# Side chains at the interface of a minibinder and a MurNAc-LAA domain

A glutamate on a strand, grouped with histidines and leucines, gives this site its mix of charged and nonpolar surface. It belongs to a MurNAc-LAA domain-containing protein from Bacillaceae, the target of an 88-residue minibinder.

Target sequence: MSKEIVVVIDFGHGLPDPGAVKYGQEYQYAASIGREIAKRLPDNVKVIFTRTSDKALNEDKGQDLAARCAISNKSGATIFVSIHLNAGGGTGYETLVYSPNEEANIVHEEIKKVLDQYGITDRKIKVRKDLAVLKGTNATALLLEMGFIDNKKDMELLNNQTYFNALCQATADGIAKAVGVASKTTKAAATIPGKYRVFTGVFDSKESAEEAAALIKEKVGLNPFIRKEE

Starting binder: MTFEEKQILYAGASAFYHAVRDVDLDKLTVEEIVEALLSFVENGGKPSKGKDVPLALTEEEREIHLRIVRGFSREEKKKLVEWLKNFR

Predicted starting complex, target first:
């Protein structure tokens, strides 16, 4: 008997609640990150969003948080993932959970690979008993603080397409692994998200590099560019 | 309250939530928490307790926020405090 794997992705806040605001507006980044994560999840995972627009589910904050929990609980979600940005003068990424769990460890470790690559502070996994969407959801629930909206470097990274793609792919890979699609994630790891480059050897002259680039364009249909190696 | 006034209210409350994230609000009365929020907004994101947090409200929008919260009934203040404790 197969069980449908359901992932609920929750975009934090939503108008009239913008969330934190400084170098951007949290509700917009939560949606952009959450949608990109969803695009990168395996096809055999059913994805449900709580809010689907810039507006919250209810203009009353308490009813909005309750509605997010209700969507997840009605769906029978395997995992609930809420996307947020942090504030308060810090930097880096953290995972928030209601209680320690292996799914959070798996997701956090995939994200940590990107944090390490970009030198981003790993603020670790933290337990929070006071967050409504962690407390009120029946599924394993994670709240992801993807960076500090009041930190210029964090926001420059989130505005960088290469980093944004890497972060969202690592998050999607972590979620897939946590819900038991690791064998498909391993095959998808051969297609790691973002853009892939094939590196050639180094050429001793610009002319020989240009000849190789022309041949690659002619025979393979690619458009290589040439940079002087320093 | 208009939609725009709600946005002002929630922007101030969101910033305050981060400012007092490590403060044990359960040890404070509703009145103390509301006064802390008002002081935080009045001082442009510099709380008496907790962390400084950027407050993306103009001076005029701060006055609107203060007027809204000061005009809340006792029950409205209790509701505000309840979701400040469970803001996410």

That glutamate, target E145, meets the binder's last residue, while binder helix 1 follows the target loop from L15 to A20. All structures and binding effects here are computational predictions, with no experimental measurements behind them. Each candidate is built on and compared with the reference, the best design so far.

## K85S/R88E

Binder K85, in helix 4, grazes target D130. The terminal R88 forms salt bridges with target E26 and E145, hydrogen-bonds to H13 and H84, and rests against L131 and L143.

The modelled interaction gets stronger, and this candidate becomes the reference. E88 keeps hydrogen bonds to target H84 and the V133 backbone but sits near both glutamates, while S85 remains peripheral. These contacts do not explain the gain, and neither substitution is tested alone.

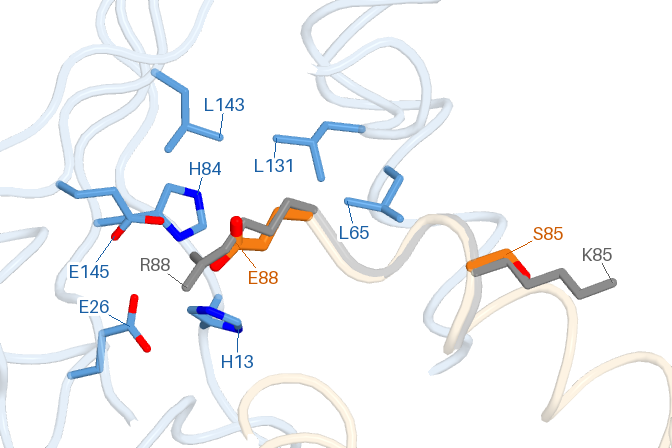
K85S/R88E with target E26, H84 and E145; old side chains are gray, new ones orange and target residues blue. The close-ups each come from a single predicted structure, whose polar contacts are dashed; the text follows the consensus of the predictions, so the two can differ.

## E88Y

Binder E88 hydrogen-bonds to target H84 and, through its backbone, to V133. With tyrosine, the modelled interaction weakens, so E88 stays. The ring meets target H84, L131 and L143 and bonds to E145, but the V133 bond disappears and binder Y10 loses target K61. Those losses may outweigh the added packing.

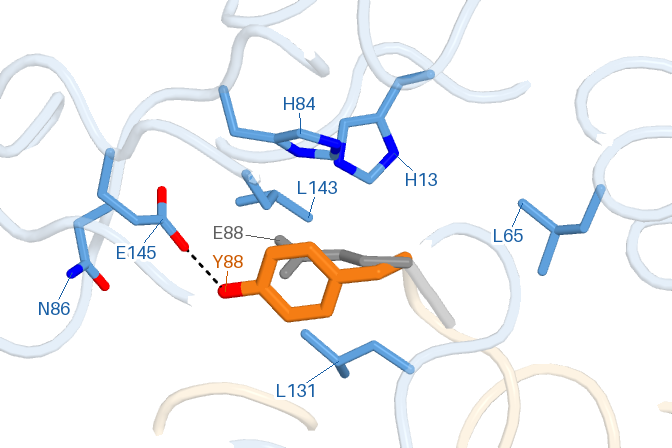
E88Y with target H84, L131, L143 and E145.

## F3I

Binder F3, early in helix 1, lies against target L15, P16 and E59. Isoleucine makes the modelled interaction much weaker. It only brushes E59, suggesting that the shorter, branched side chain cannot reach the nonpolar patch covered by the ring.

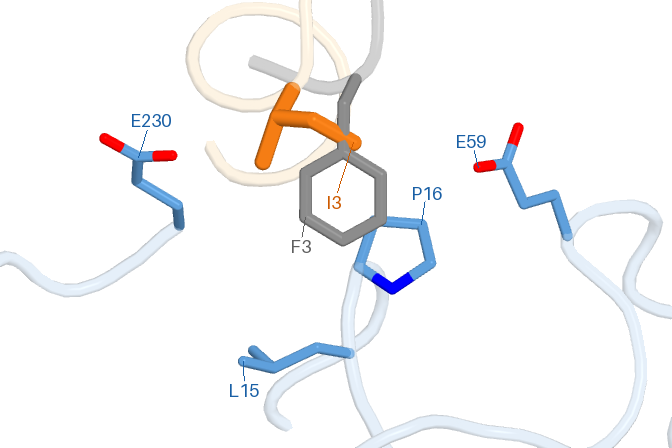
F3I with target L15, P16 and E59.

## R21Y

Binder loop residue R21 hydrogen-bonds to target N86 and pairs with E145, despite the nearby positive charge of R128. The modelled interaction becomes far weaker. The candidate cannot be placed reliably, so loss of arginine's polar contacts is only a possible cause.

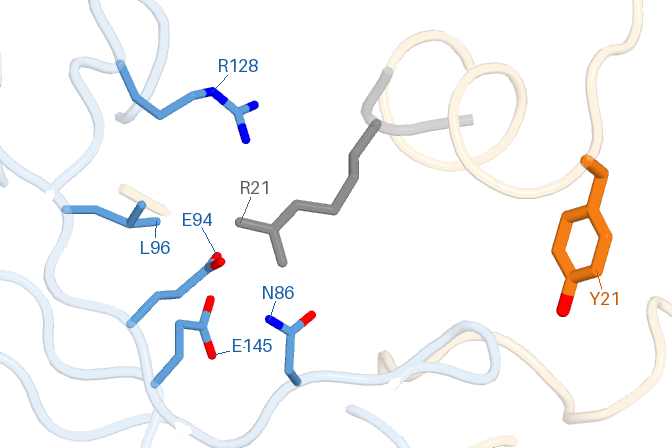
R21Y laid onto the earlier pose, with target N86, R128 and E145.

## Y10L/K51H

Binder Y10 covers target P16, D17 and K61 and bonds to the E59 and K61 backbones; binder K51 touches target G88. A much weaker modelled interaction follows, with no dependable binding geometry. Leucine lacks tyrosine's ring and hydroxyl, but either substitution could be responsible.

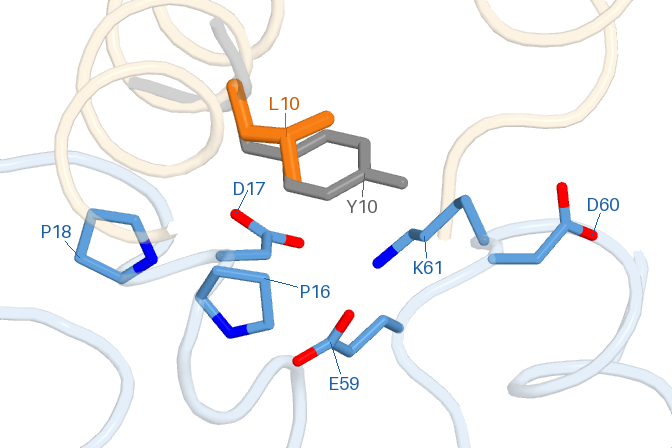
Y10L with target P16, D17, E59 and K61.

## Q7F/F87M

Binder Q7 contacts target P16, and binder F87, in the tail, sits against target H13, D17 and K61. Together the substitutions weaken the modelled interaction sharply. The new side chains' positions are uncertain; crowding at position 7 and loss of the ring at 87 are both plausible causes.

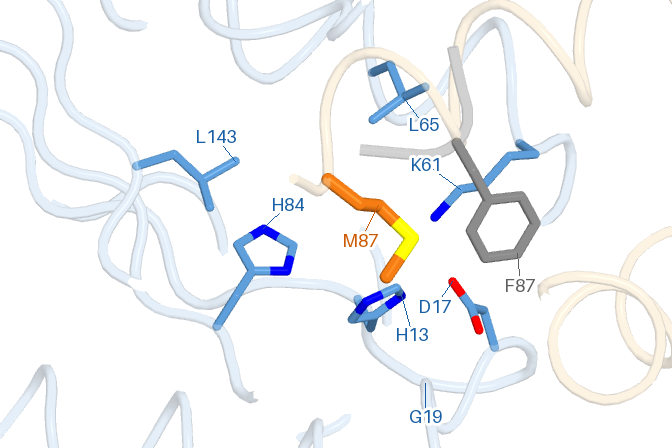
F87M laid onto the earlier pose, with target H13, D17 and K61.

## H18F/F87Y

Binder H18, in helix 1, touches target A87, while binder F87 contacts target H13, D17 and K61. The modelled interaction strengthens, and both substitutions carry forward.

F18 lies against target N86 and A87. Y87 keeps target H13 and adds a hydrogen bond to the A20 backbone, although binder Y10 loses its bonds to the target backbone. Either the nonpolar ring or the added hydroxyl could account for the gain.

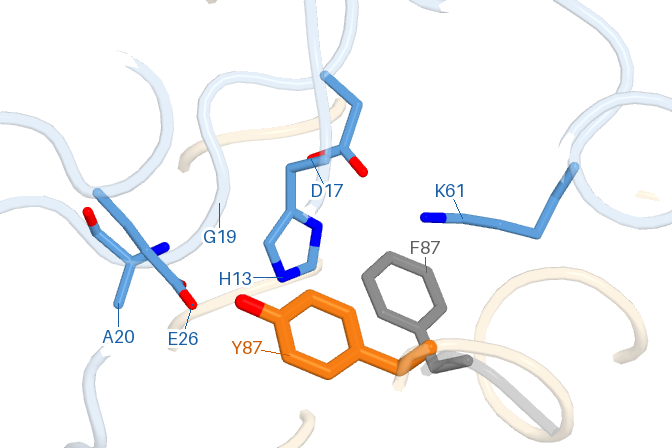
F87Y with target H13, A20 and K61.

## Y87V/E88D

Binder Y87 contacts target H13, A20 and K61, whereas E88 now merely sits near the like charge of target E145. This pair leaves the modelled interaction far weaker and the pose unresolved. Shortening both tail residues may put their partners out of reach.

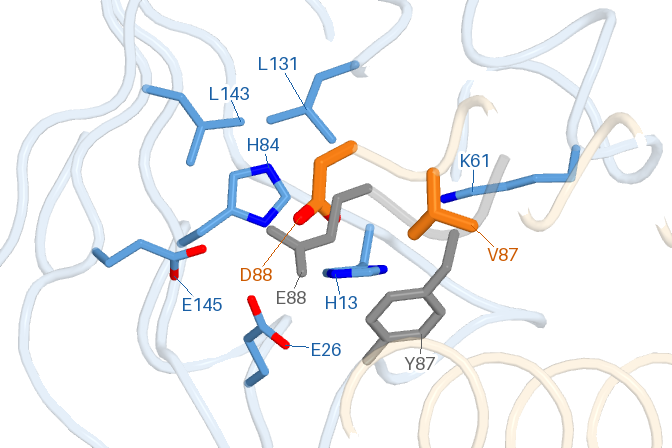
Y87V/E88D with target H13, K61, H84 and E145.

## E88Y alongside F18 and Y87

Binder E88 remains close to target E145, without its earlier bonds to H84 and V133. This time tyrosine makes the modelled interaction stronger and joins the reference.

Y88 nestles against target H84, L131, L143 and E145 and hydrogen-bonds to E145, much as before. The reversal may arise because, after H18F/F87Y, the glutamate has fewer useful contacts to give up.

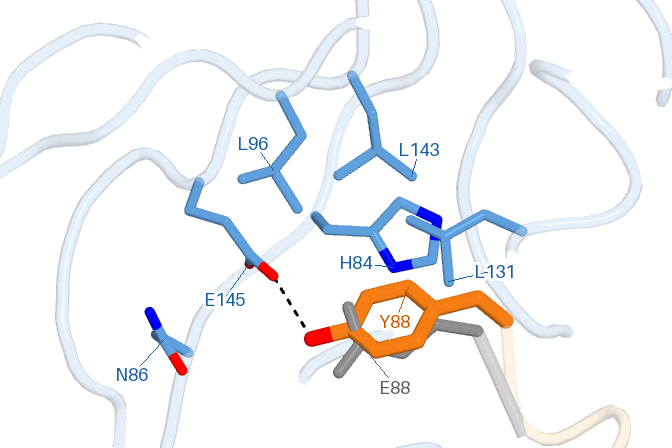
E88Y with target H84, L131, L143 and E145.

## W83D

In helix 4, binder W83 leans on target D17 and K61. The modelled interaction is much weaker with aspartate, which holds no lasting target contact. Losing the broad indole surface is the likely cost, and several contacts elsewhere also shift.

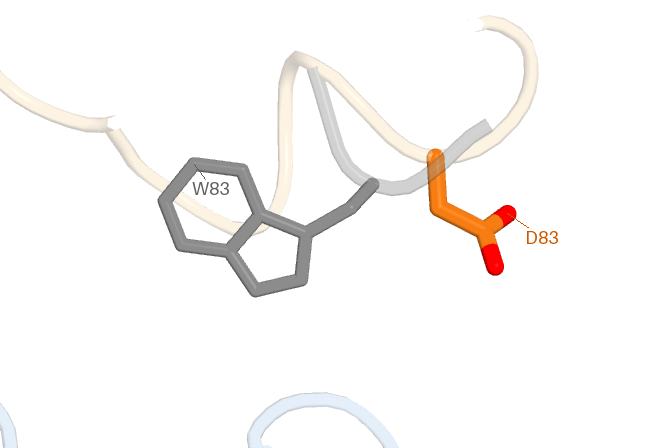
W83D with the old binder laid onto the new pose and no target residue near enough to draw.

## K6Y/Y88D

Binder K6 touches target P16 and forms a salt bridge with E59; binder Y88 occupies the pocket by target E145. The modelled interaction weakens greatly. Y6 keeps P16 without the salt bridge, and D88 only skims the pocket. Both losses may contribute, as may the vanished hydrogen bonds of binder S14.

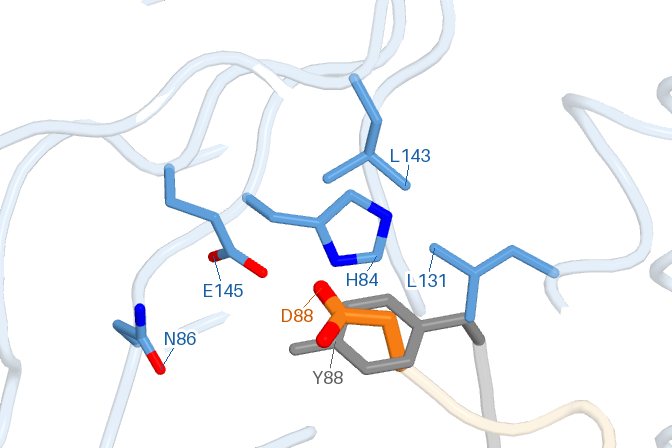
Y88D with target H84, L131, L143 and E145.

## S14R/A56Q

Binder S14 hydrogen-bonds to the backbone of target G19 and A20, and binder loop residue A56 touches target V21. The result is a far weaker modelled interaction. R14 contacts both of serine's partners but bonds only to G19, while Q56 moves to target K22. Larger side chains may fit poorly this close to the target loop.

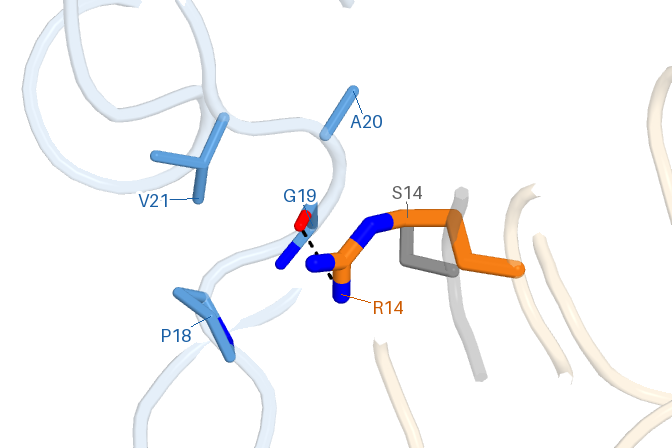
S14R with target G19, A20 and V21.

## F3V/Y10M

Binder F3 covers target L15 and P16, and binder Y10 covers target P16 and D17. Replacing both makes the modelled interaction much weaker. M10 keeps its partners while V3 has no stable contact. This echoes F3I, although methionine may share the blame.

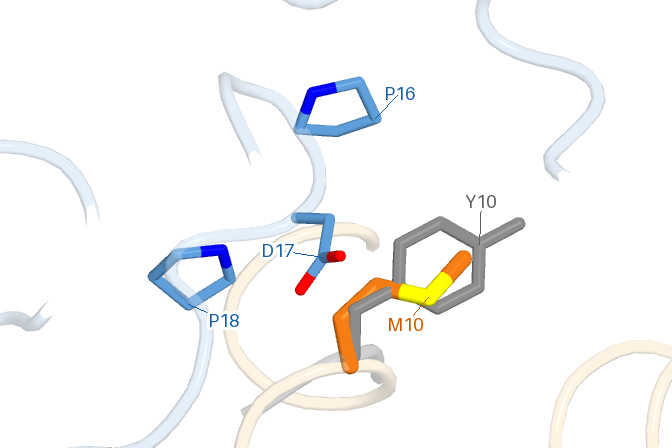
Y10M with target P16, D17 and P18.

## Y10K/K79Q

Binder Y10 rests on target P16 and D17, and binder K79 forms a salt bridge with target D60. The modelled interaction gets far weaker, and no trustworthy pose emerges. Glutamine cannot keep the charge pair and lysine offers no flat face, but their effects cannot be separated.

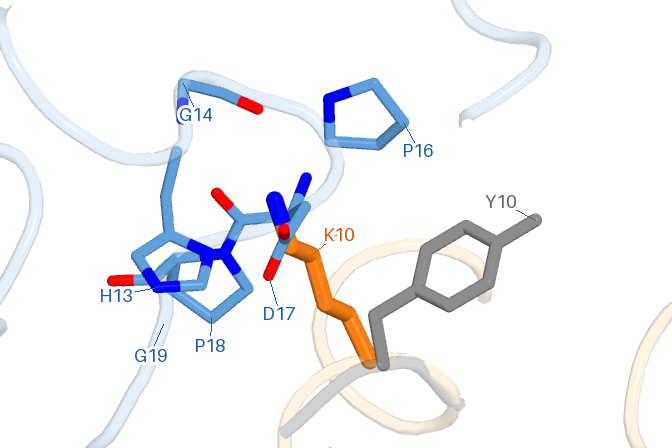
Y10K laid onto the earlier pose, with target P16, D17 and P18.

## Y10M/N86F

Binder Y10 contacts target P16 and D17, while binder N86 grazes target K61 and L65. Here too the modelled interaction is much weaker. M10 touches target P16, D17 and K61, and F86 scarcely reaches target D130 and A132. Binder S14 trades its two bonds to the target backbone for one to D17, so an unfavorable shift of helix 1 is possible.

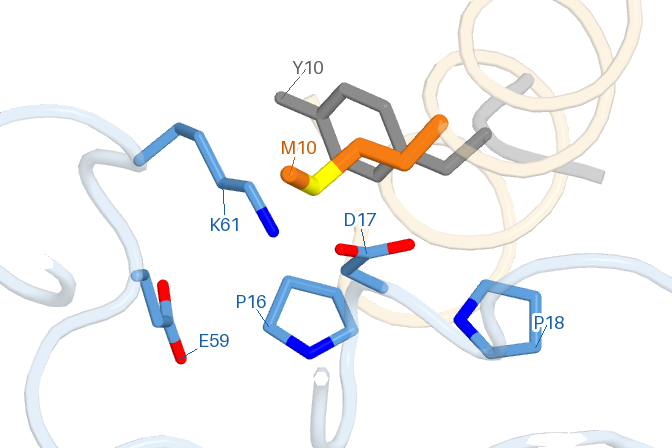
Y10M with target P16, D17 and K61.

## Y88F

Binder Y88 sits among target H84, L131 and L143 and hydrogen-bonds to E145. Removing its hydroxyl weakens the modelled interaction. F88 keeps the first three contacts and gains a backbone bond to target A132, but loses E145, suggesting that the hydroxyl's bond adds to what the ring provides.

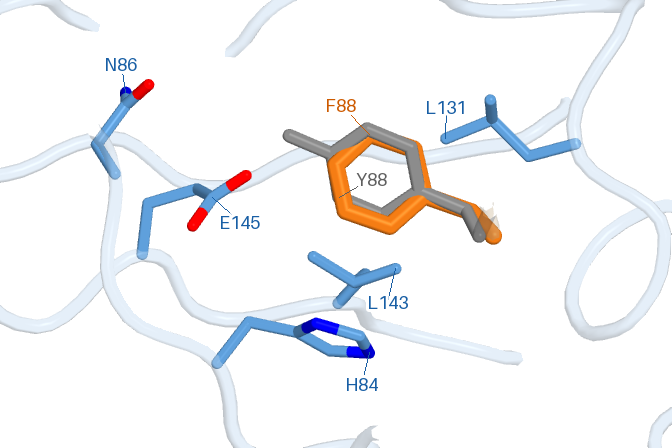
Y88F with target H84, L131, L143 and E145.

## R21Y/V53I

Binder R21 bonds to target N86 near R128, and binder V53 brushes target G88. The modelled interaction comes out weaker. Y21 bonds to target R128 instead of N86, and I53 sits more firmly against G88. Relieving the charge repulsion apparently does not repay the loss of arginine, in keeping with R21Y alone.

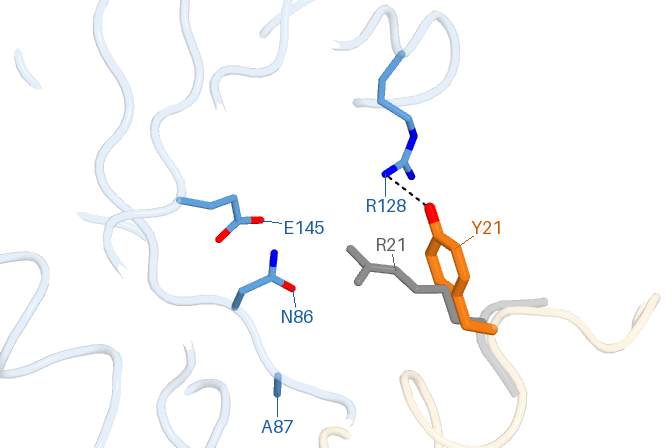
R21Y with target N86, R128 and E145.

## H18F/K85S/F87Y/R88Y

The best design carries these four substitutions, and its modelled interaction is far stronger than at the start, with a confidently predicted interface.

Final binder: MTFEEKQILYAGASAFYFAVRDVDLDKLTVEEIVEALLSFVENGGKPSKGKDVPLALTEEEREIHLRIVRGFSREEKKKLVEWLSNYY

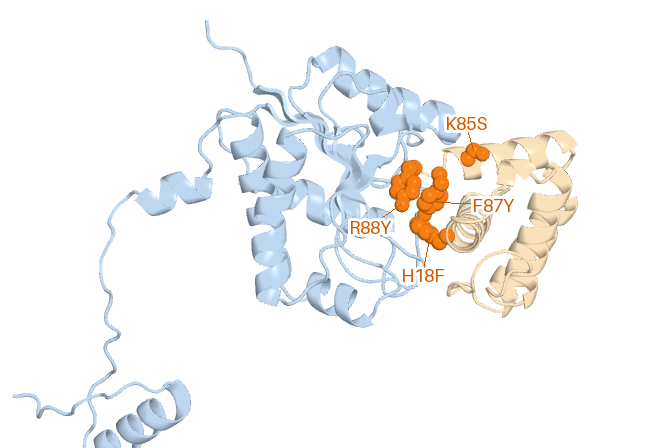
The final complex, with the target pale blue, the binder pale orange and side chains that differ from the start as orange spheres.

The predictions favor aromatic binder residues along the target's loops: F3 on L15 and P16, W83 on D17 and K61, and probably Y10 on P16 and D17, though Y10 is only changed alongside other residues. They favor binder F18 and Y87 as a pair. With that pair present, they prefer tyrosine at 88, its ring against target H84, L131 and L143 and its hydroxyl bonded to E145.

Among polar binder positions, they favor arginine over tyrosine at 21, beside target N86. Paired substitutions also support, less directly, a small hydrogen-bonding residue at 14 and lysines at 6 and 79 opposite target E59 and D60. The predictions argue against shrinking the aromatic anchors, replacing them with aspartate, or enlarging positions 14 and 56 together.